The target is Myosin-ID light chain from Dictyostelia.

Target sequence: MASKLNEEAQSEFKEGFALYDGNKDGKLEAAELANTLRWLGQNPSQSEINEILREFGSNNQMGVDGLFNYLGRKVVDDFDEKEIIEAFQVFDKDGKGMIGASDLRHILTNLGERLPEEQVEEMLRQAVGSGDGAINYEPFVRNMLKK

Starting binder sequence: SRRVIERAERRVAFNIIYFGRVEEEVRGDPRLHRLAKEIAELGLKAVFLALFFLKFGDDPEARRRLIRQIAEAIKPLDATQAEIERLLEERRRR

Co-folded model of the target and the binder:
Amino acid sequence: MASKLNEEAQSEFKEGFALYDGNKDGKLEAAELANTLRWLGQNPSQSEINEILREFGSNNQMGVDGLFNYLGRKVVDDFDEKEIIEAFQVFDKDGKGMIGASDLRHILTNLGERLPEEQVEEMLRQAVGSGDGAINYEPFVRNMLKK
Amino acid sequence: SRRVIERAERRVAFNIIYFGRVEEEVRGDPRLHRLAKEIAELGLKAVFLALFFLKFGDDPEARRRLIRQIAEAIKPLDATQAEIERLLEERRRR
């Protein structure tokens, strides 16, 4: 019943499942399930993963149907901007609502997959606006999420 | 679709909040401190990129690149988060 009303949600859940099903056997090990749930917006602890596997999985593995049963039972919150803004606040030590553009440039340029420098500077220019130095991240996040 | 990216962004944001808090708790262990800091920073990169994609992107290639970058930011979190949680639980049981 809920699965039919959530056809787009099922497709999204299957995408996350496939992303983390490393050996493509249609089953998620505990770590893969944890990754899948985190992809889908949850933050389970290790003990929660074990409980979920015990209730909805088989042989300490989670199939697609088990995942859908768990997710159909749990209400997934609507997306909101609060967590995004709080994530930026982690880097705002003084609580002034600003993150230094140089700090963000370093993160964008030197961590993980390297991005083209032109792309990084354009993104920073849009995030900072007319000034140099800092990003007022709260209005930035609200503007970027505005439909 | 857009909802998948929004949910992934929320998950990454949650991890940033978690590992930013953990960074303070593990300051006395240079390896764990650096690891928590790097995870939070990789998360912020993924969130920042997701915001631009949600605002401006509707190109399938850009979507695939973004999904890859989000997955990269999330993958190190599995084993590392579990290890950090075990260490923190051990410290809390004192």
């Amino acid at each position: 019943m809920a699965s039919k009303l959530n056809e787009e949600a099922q497709s999204e859940f299957k995408e996350g499942f496939a992303l983390y099903d490393g050996n493509k056997d249609g089953k998620l090990e505990a770590a893969e399930l944890a990754n899948t749930l985190r992809w889908l917006g949850q933050n389970p602890s290790q003990s929660e993963i074990n409980e979920i596997l015990r209730e909805f999985g088989s042989n300490n593995q989670m199939g697609v149907d088990g995942l859908f049963n768990y997710l159909g039972r749990k209400v997934v919150d609507d997306f909101d901007e609060k967590e995004i803004i709080e994530a930026f606040q982690v880097f705002d030590k003084d609580g002034k609502g600003m993150i230094g553009a140089s700090d963000l440039r370093h993160i964008l340029t030197n961590l993980g997959e390297r991005l083209p420098e032109e792309q990084v500077e354009e993104m920073l220019r849009q995030a900072v606006g007319s000034g140099d130095g800092a990003i007022n991240y709260e209005p930035f996040v609200r503007n970027m999420l505005k439909k | 679709s857009r909802r998948v990216i929004e949910r992934a962004e929320r998950r990454v944001a949650f991890n940033i909040i978690y590992f930013g808090r953990v960074e303070e708790e593990v300051r006395g262990d240079p390896r764990l401190h650096r690891l928590a800091k790097e995870i939070a920073e990789l998360g912020l990169k993924a969130v920042f990129l997701a915001l631009f994609f949600l605002k401006f992107g509707d190109d399938p290639e850009a979507r695939r690149r973004l999904i890859r970058q989000i997955a990269e930011a999330i993958k190190p979190l599995d084993a590392t988060q579990a290890e950090i949680e075990r260490l923190l639980e051990e410290r809390r049981r004192r």

All structures and mutational effects described here are computed predictions, not measurements.

## Design 1: R3E

With R3E, predicted binding stays put. Neither arginine nor glutamate makes a lasting target contact from this site on binder helix 1, which probably explains why the charge reversal is tolerated. The starting binder remains the reference, the best design so far.

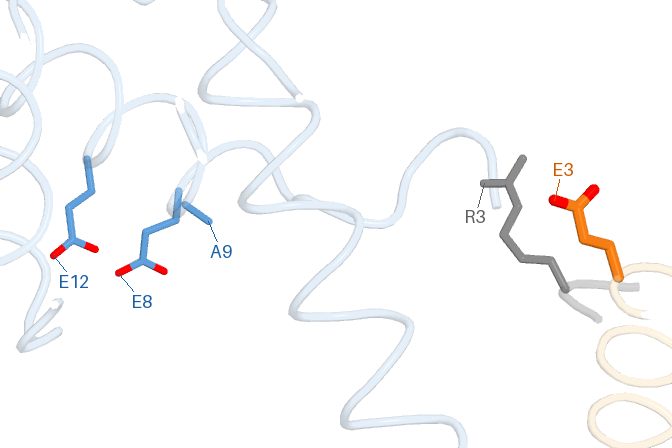
R3E near target E8, A9 and E12, with the old side chain gray, the new one orange and target residues blue. Throughout, dashed lines are the polar contacts of just the one model drawn; some don't hold up in repeat predictions, and the text doesn't count them.

## Design 2: K55I

For K55I, on binder helix 2, the prediction is greatly reduced binding. Isoleucine still rests against target M144 but cannot replace lysine's hydrogen bond to the target N143 backbone. The binder shifts and its V47 leaves target F88, suggesting that the polar tip helps position the helix. K55 is retained.

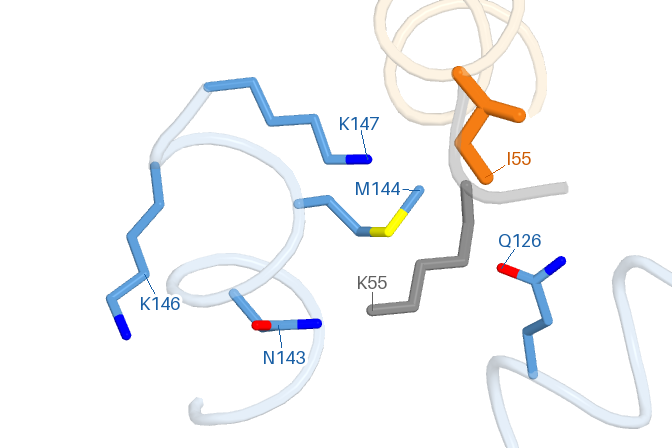
K55I with target Q126, N143, M144 and K146.

## Design 3: L44V/L54V

The L44V/L54V variant is predicted to bind far worse. On binder helix 2, L44 nestles among target F88, F91 and L104, which the shorter valine scarcely reaches, while position 54 is peripheral with either residue. An underfilled hydrophobic pocket is a plausible cause, though the mutations are not tested separately. Neither is kept.

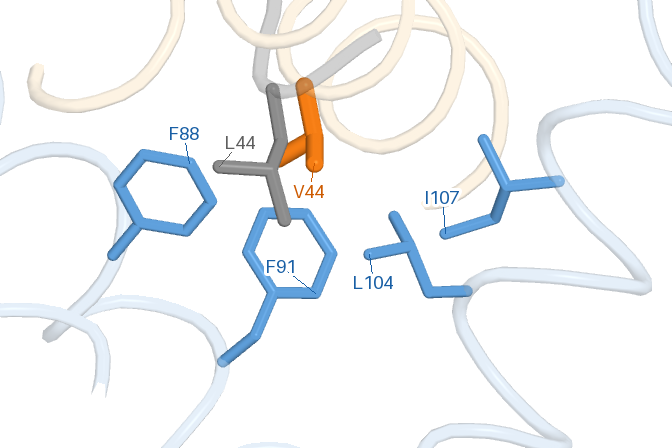
L44V with target F88, F91, L104 and I107.

## Design 4: S1E/R3Y/K45F

Placed in the reference, S1E/R3Y/K45F shifts predicted binding very unfavorably. Near the binder's N terminus, E1 loses serine's hydrogen bond to target E8, while Y3 reaches target A9 and V75. On helix 2, F45 keeps hydrophobic contact but forfeits lysine's hydrogen bonds to the target backbone at L108, L111 and E113. That loss may contribute, and the set is dropped.

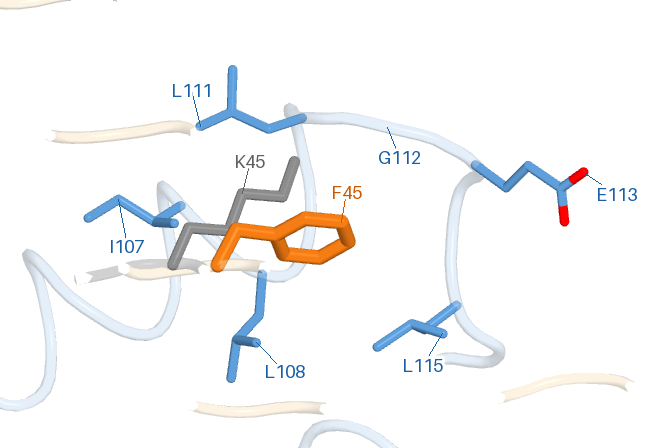
K45F with target I107, L108, L111 and E113.

## Design 5: I16P/K45I

The modelled change here is I16P/K45I, and it appears to impair binding severely. Binder I16 contacts target A87, V90 and F91, whereas proline keeps only A87 and may distort helix 1. Binder I45 lies against target I107, L108 and L111 without lysine's hydrogen bonds, and the pose moves. Either mutation could be responsible, and neither is kept.

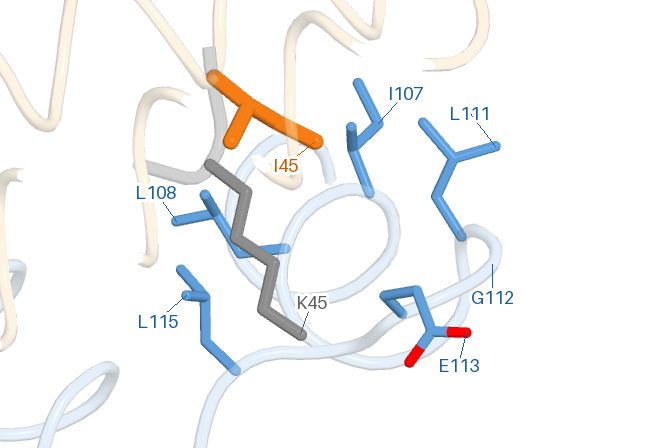
K45I with target I107, L108, L111 and E113.

## Design 6: E6D/L44Y

With E6D/L44Y, predicted binding goes down sharply. The shorter D6 on binder helix 1 only grazes target F79. Y44 keeps leucine's partners and adds target I107, but binder K45 loses target L115. A bulky, hydroxyl-bearing ring may suit this pocket poorly, although its effect is not isolated. The reference stands.

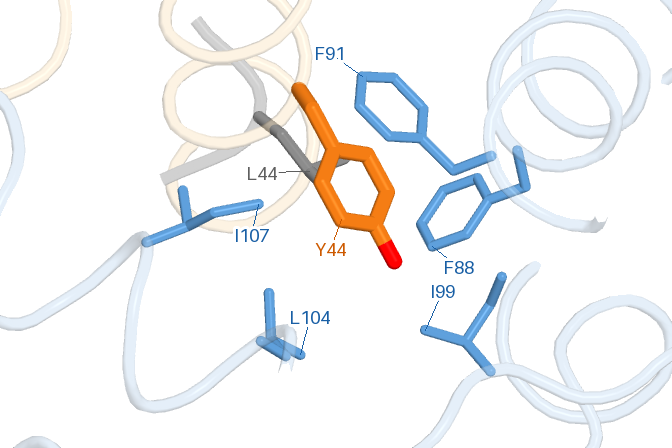
L44Y with target F88, F91, I99, L104 and I107.

## Design 7: F14M/K45F/L54N

For F14M/K45F/L54N, the prediction is reduced binding. On binder helix 1, M14 meets target E83 as phenylalanine does, and on helix 2, N54 stays at the margin. F45 again lacks the hydrogen bonds to the target backbone. Each K45 replacement so far accompanies a decline, which implicates the lysine without isolating it. The set is discarded.

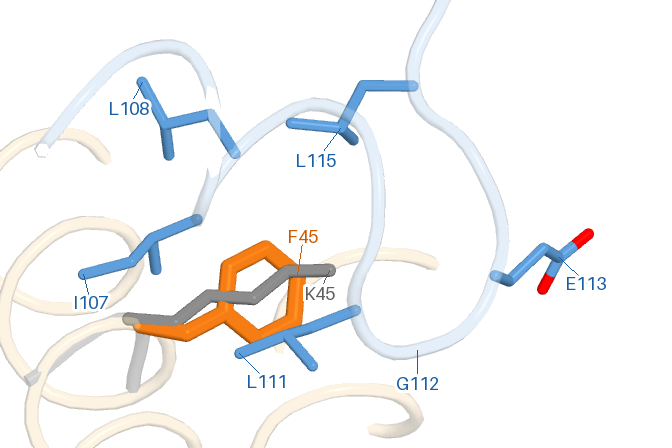
K45F with target L108, L111, G112 and E113.

## Design 8: F14L

The F14L variant is predicted to bind better. Leucine lies against target E83 just as phenylalanine does, so the local contact does not explain the gain. Elsewhere, binder K55 adds a hydrogen bond to the target K146 backbone, and binder Q69 reaches target L115 and Q119. The smaller side chain may let the helices settle differently. This design becomes the reference.

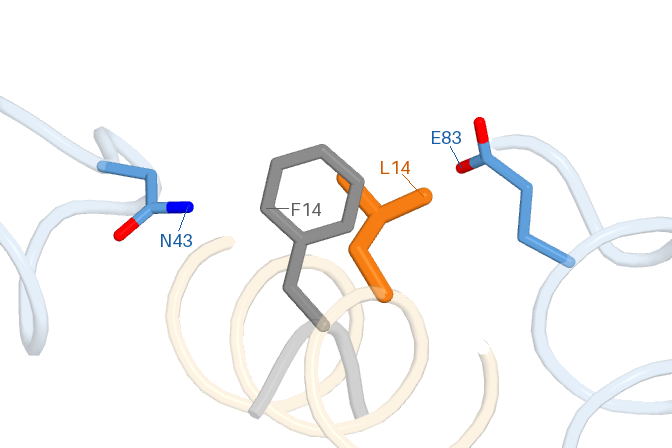
F14L with target N43 and E83.

## Design 9: V4L

Placed in the reference, V4L leaves predicted binding where it was. This helix 1 position keeps target E12 and W39 while trading target L40 for E15. The longer side chain seems to rearrange the packing without improving it, and V4 stays.

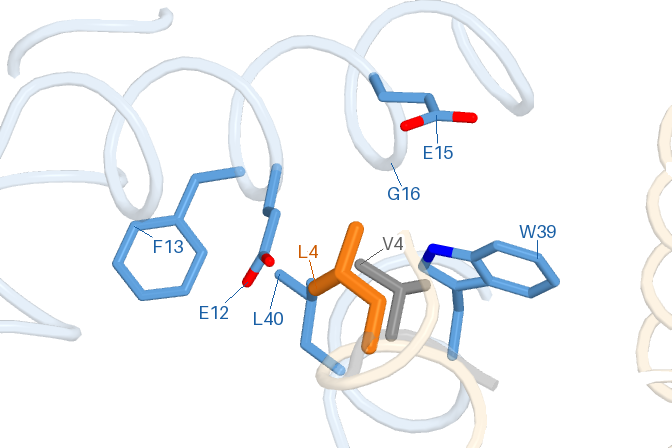
V4L with target E12, E15, W39 and L40.

## Design 10: R10T/V47Y/K55D

As modelled, R10T/V47Y/K55D appears to impair binding severely. The complex cannot be placed reliably, so the new contacts are unknown. In the reference, R10 on binder helix 1 forms a salt bridge with target E83, while on helix 2, V47 touches target F88 and K55 bonds to the target backbone. Lost charge pairing, crowding and lost hydrogen bonds are all possible causes. None of the mutations is kept.

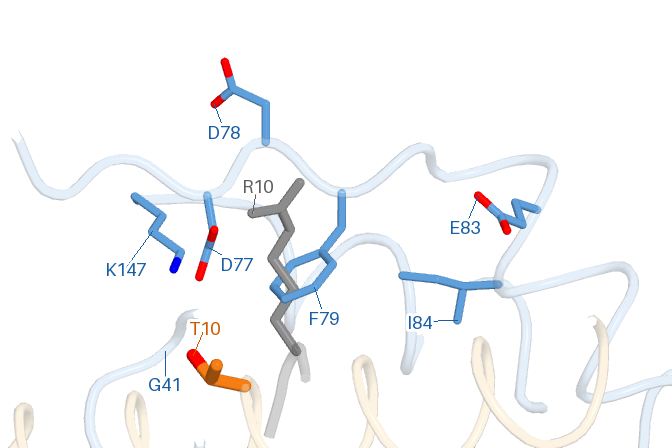
R10T with target G41, D77, F79 and E83.

## Design 11: L42F

With L42F, predicted binding holds about steady. The ring on binder helix 2 preserves leucine's contact with target L111 and extends to G112. The site apparently has room for extra bulk but gains little from it, and the reference is unchanged.

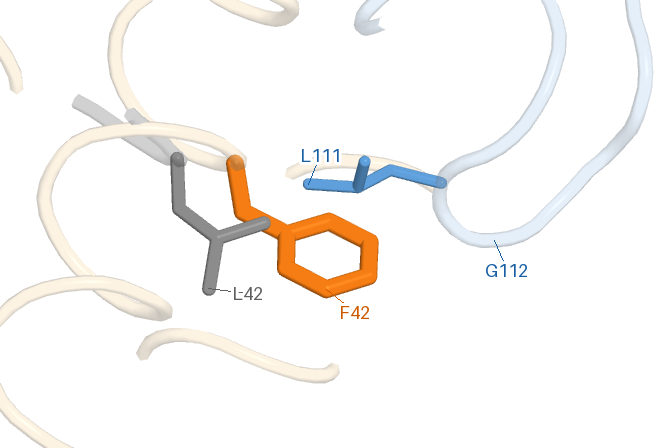
L42F with target L111 and G112.

## Design 12: V4L/E6K

For V4L/E6K, the prediction is essentially no effect on binding. Binder L4 keeps target W39 and exchanges target E12 and L40 for E15. K6 leans on target F79 as glutamate does, suggesting that this contact uses the side chain's carbon stem more than its charge. Neither mutation is carried forward.

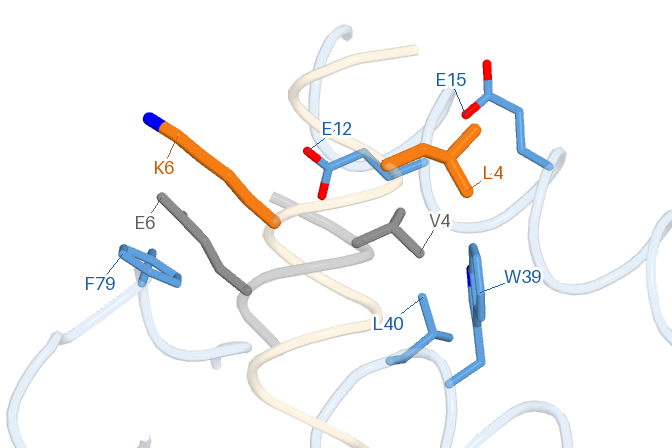
V4L/E6K with target E12, E15, W39, L40 and F79.

## Design 13: L51Y/L54I

The L51Y/L54I variant is predicted to bind much worse. On binder helix 2, L51 fits among target I84, F88, M144 and L145. Tyrosine gives up that cluster for contact with target F140 and a hydrogen bond to N143, while I54 makes no persistent contact. The ring may be too large for the leucine's site, though position 54 could also contribute. Both leucines are retained.

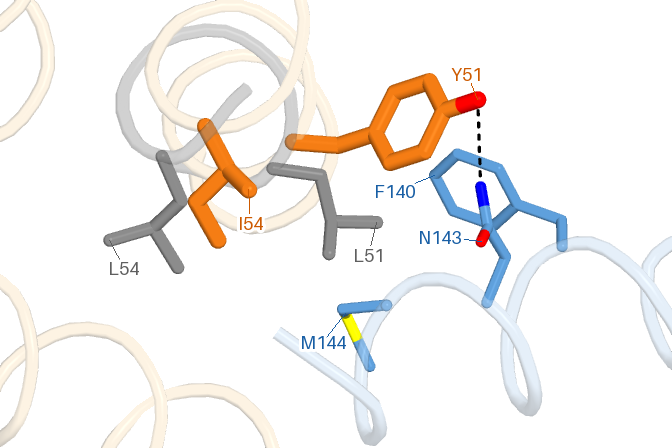
L51Y/L54I with target F140, N143 and M144, the old binder overlaid on the new pose.

## Design 14: V4R/A40M

Placed in the reference, V4R/A40M shifts predicted binding favorably. Binder R4 only brushes target W39, giving up valine's closer packing. On helix 2, M40 contacts target F91 as alanine does, and its longer, flexible chain may cover more of the ring. Neither mutation can be credited alone, and both enter the new reference.

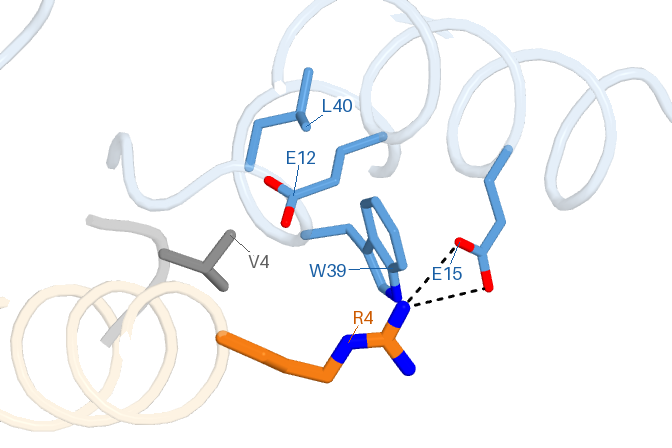
V4R with target E12, E15, W39 and L40.

## Design 15: L49R/D78S

The modelled change here is L49R/D78S, and it appears to impair binding. On binder helix 2, R49 leaves target M123 for L115 and a salt bridge with target E113, which loses its pairing with binder R68. On helix 3, S78 hydrogen-bonds to target N35 and R38, where aspartate has no stable contact in the reference. Giving up hydrophobic packing merely to exchange salt bridges may be the cost. This variant is set aside.

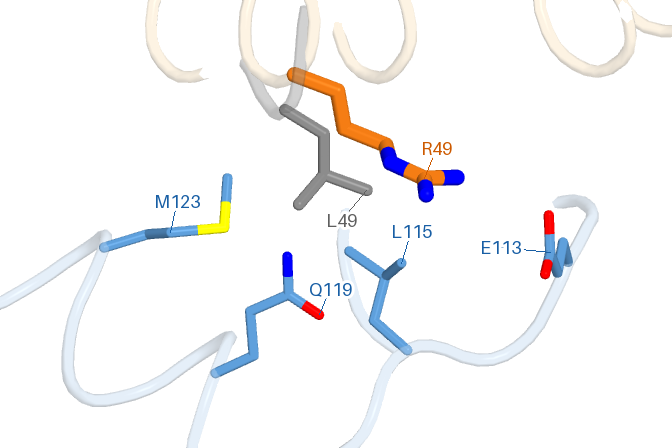
L49R with target E113, L115, Q119 and M123.

## Design 16: R4V/R11G/D78S

With R4V/R11G/D78S, predicted binding goes up. Binder V4 regains target E12 and W39, and S78 again bonds to target N35 and R38. Position 11 on helix 1 only skims the target before and after, but binder R7 and A8 gain backbone hydrogen bonds to target G41 and W39, respectively. Removing the long side chain may allow a closer approach, although no mutation is isolated. All three enter the reference.

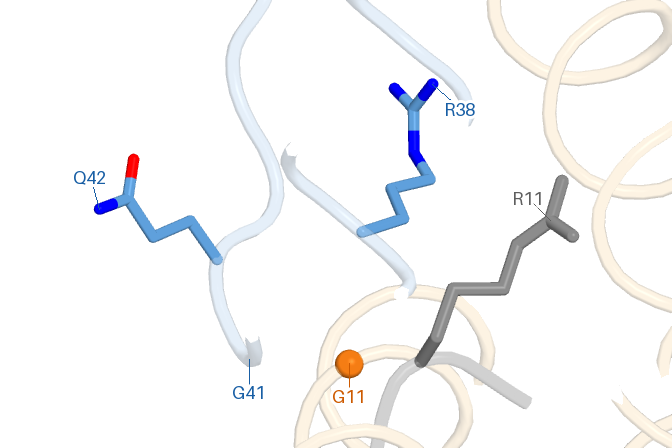
R11G with target R38, G41 and Q42.

## Design 17: R10N/I17V

For R10N/I17V, both on binder helix 1, the prediction is greatly reduced binding. The short, neutral N10 loses arginine's salt bridges with target D77 and E83 and its hydrogen bond to the G41 backbone. V17 keeps target E86 but trades E83 and A87 for V90. The pose shifts and binder R7 loses contacts too, consistent with a loosened helix. Neither mutation is kept.

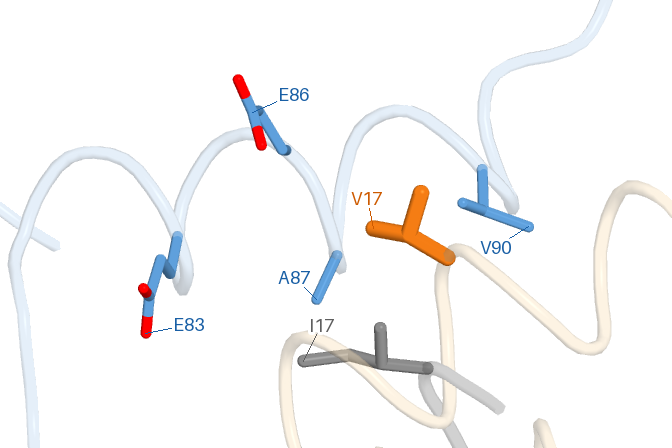
I17V with target E83, E86, A87 and V90.

## Overall result and target preferences

The best variant is design 16, which is predicted to bind far better than the start, with a confidently modelled interface. Its net changes are R11G/F14L/A40M/D78S, of which only F14L is tested alone.

Final binder sequence: SRRVIERAERGVALNIIYFGRVEEEVRGDPRLHRLAKEIMELGLKAVFLALFFLKFGDDPEARRRLIRQIAEAIKPLSATQAEIERLLEERRRR

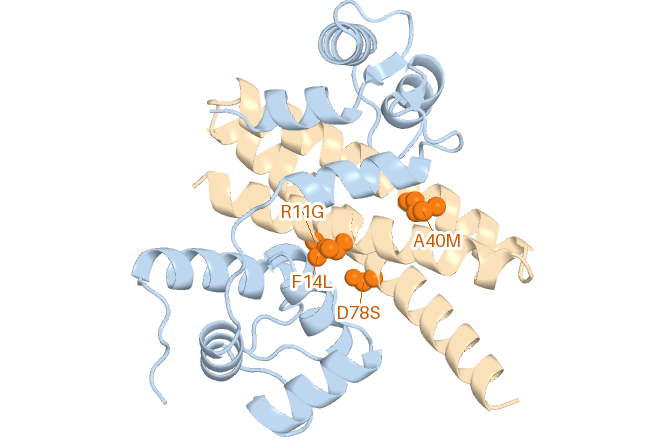
The final complex, with the target pale blue, the binder pale orange and side chains that differ from the start as orange spheres.

The predictions favor a hydrophobic face on binder helix 2, where L44, V47, F48, L49, L51 and F52 meet a target surface that includes F88, F91, M123, F140 and M144. Leucine appears well sized at positions 44 and 51, and methionine at 40 is accommodated beside target F91.

Around this core, they favor long, basic binder side chains: K45 and K55 to donate hydrogen bonds to the target backbone, and R10 to pair with target D77 and E83. Leucine is preferred to phenylalanine at binder position 14, and glycine at 11 and serine at 78 do well in combination with valine at 4. Binder positions 3, 4, 6 and 42 tolerate some variation.

The clearest change to avoid is replacing binder K55 with a nonpolar residue such as isoleucine. On the weaker evidence of combined mutations, the predictions also disfavor nonpolar residues at 45, short neutral ones at 10, valine or tyrosine at 44, tyrosine at 51, arginine at 49 and proline at 16.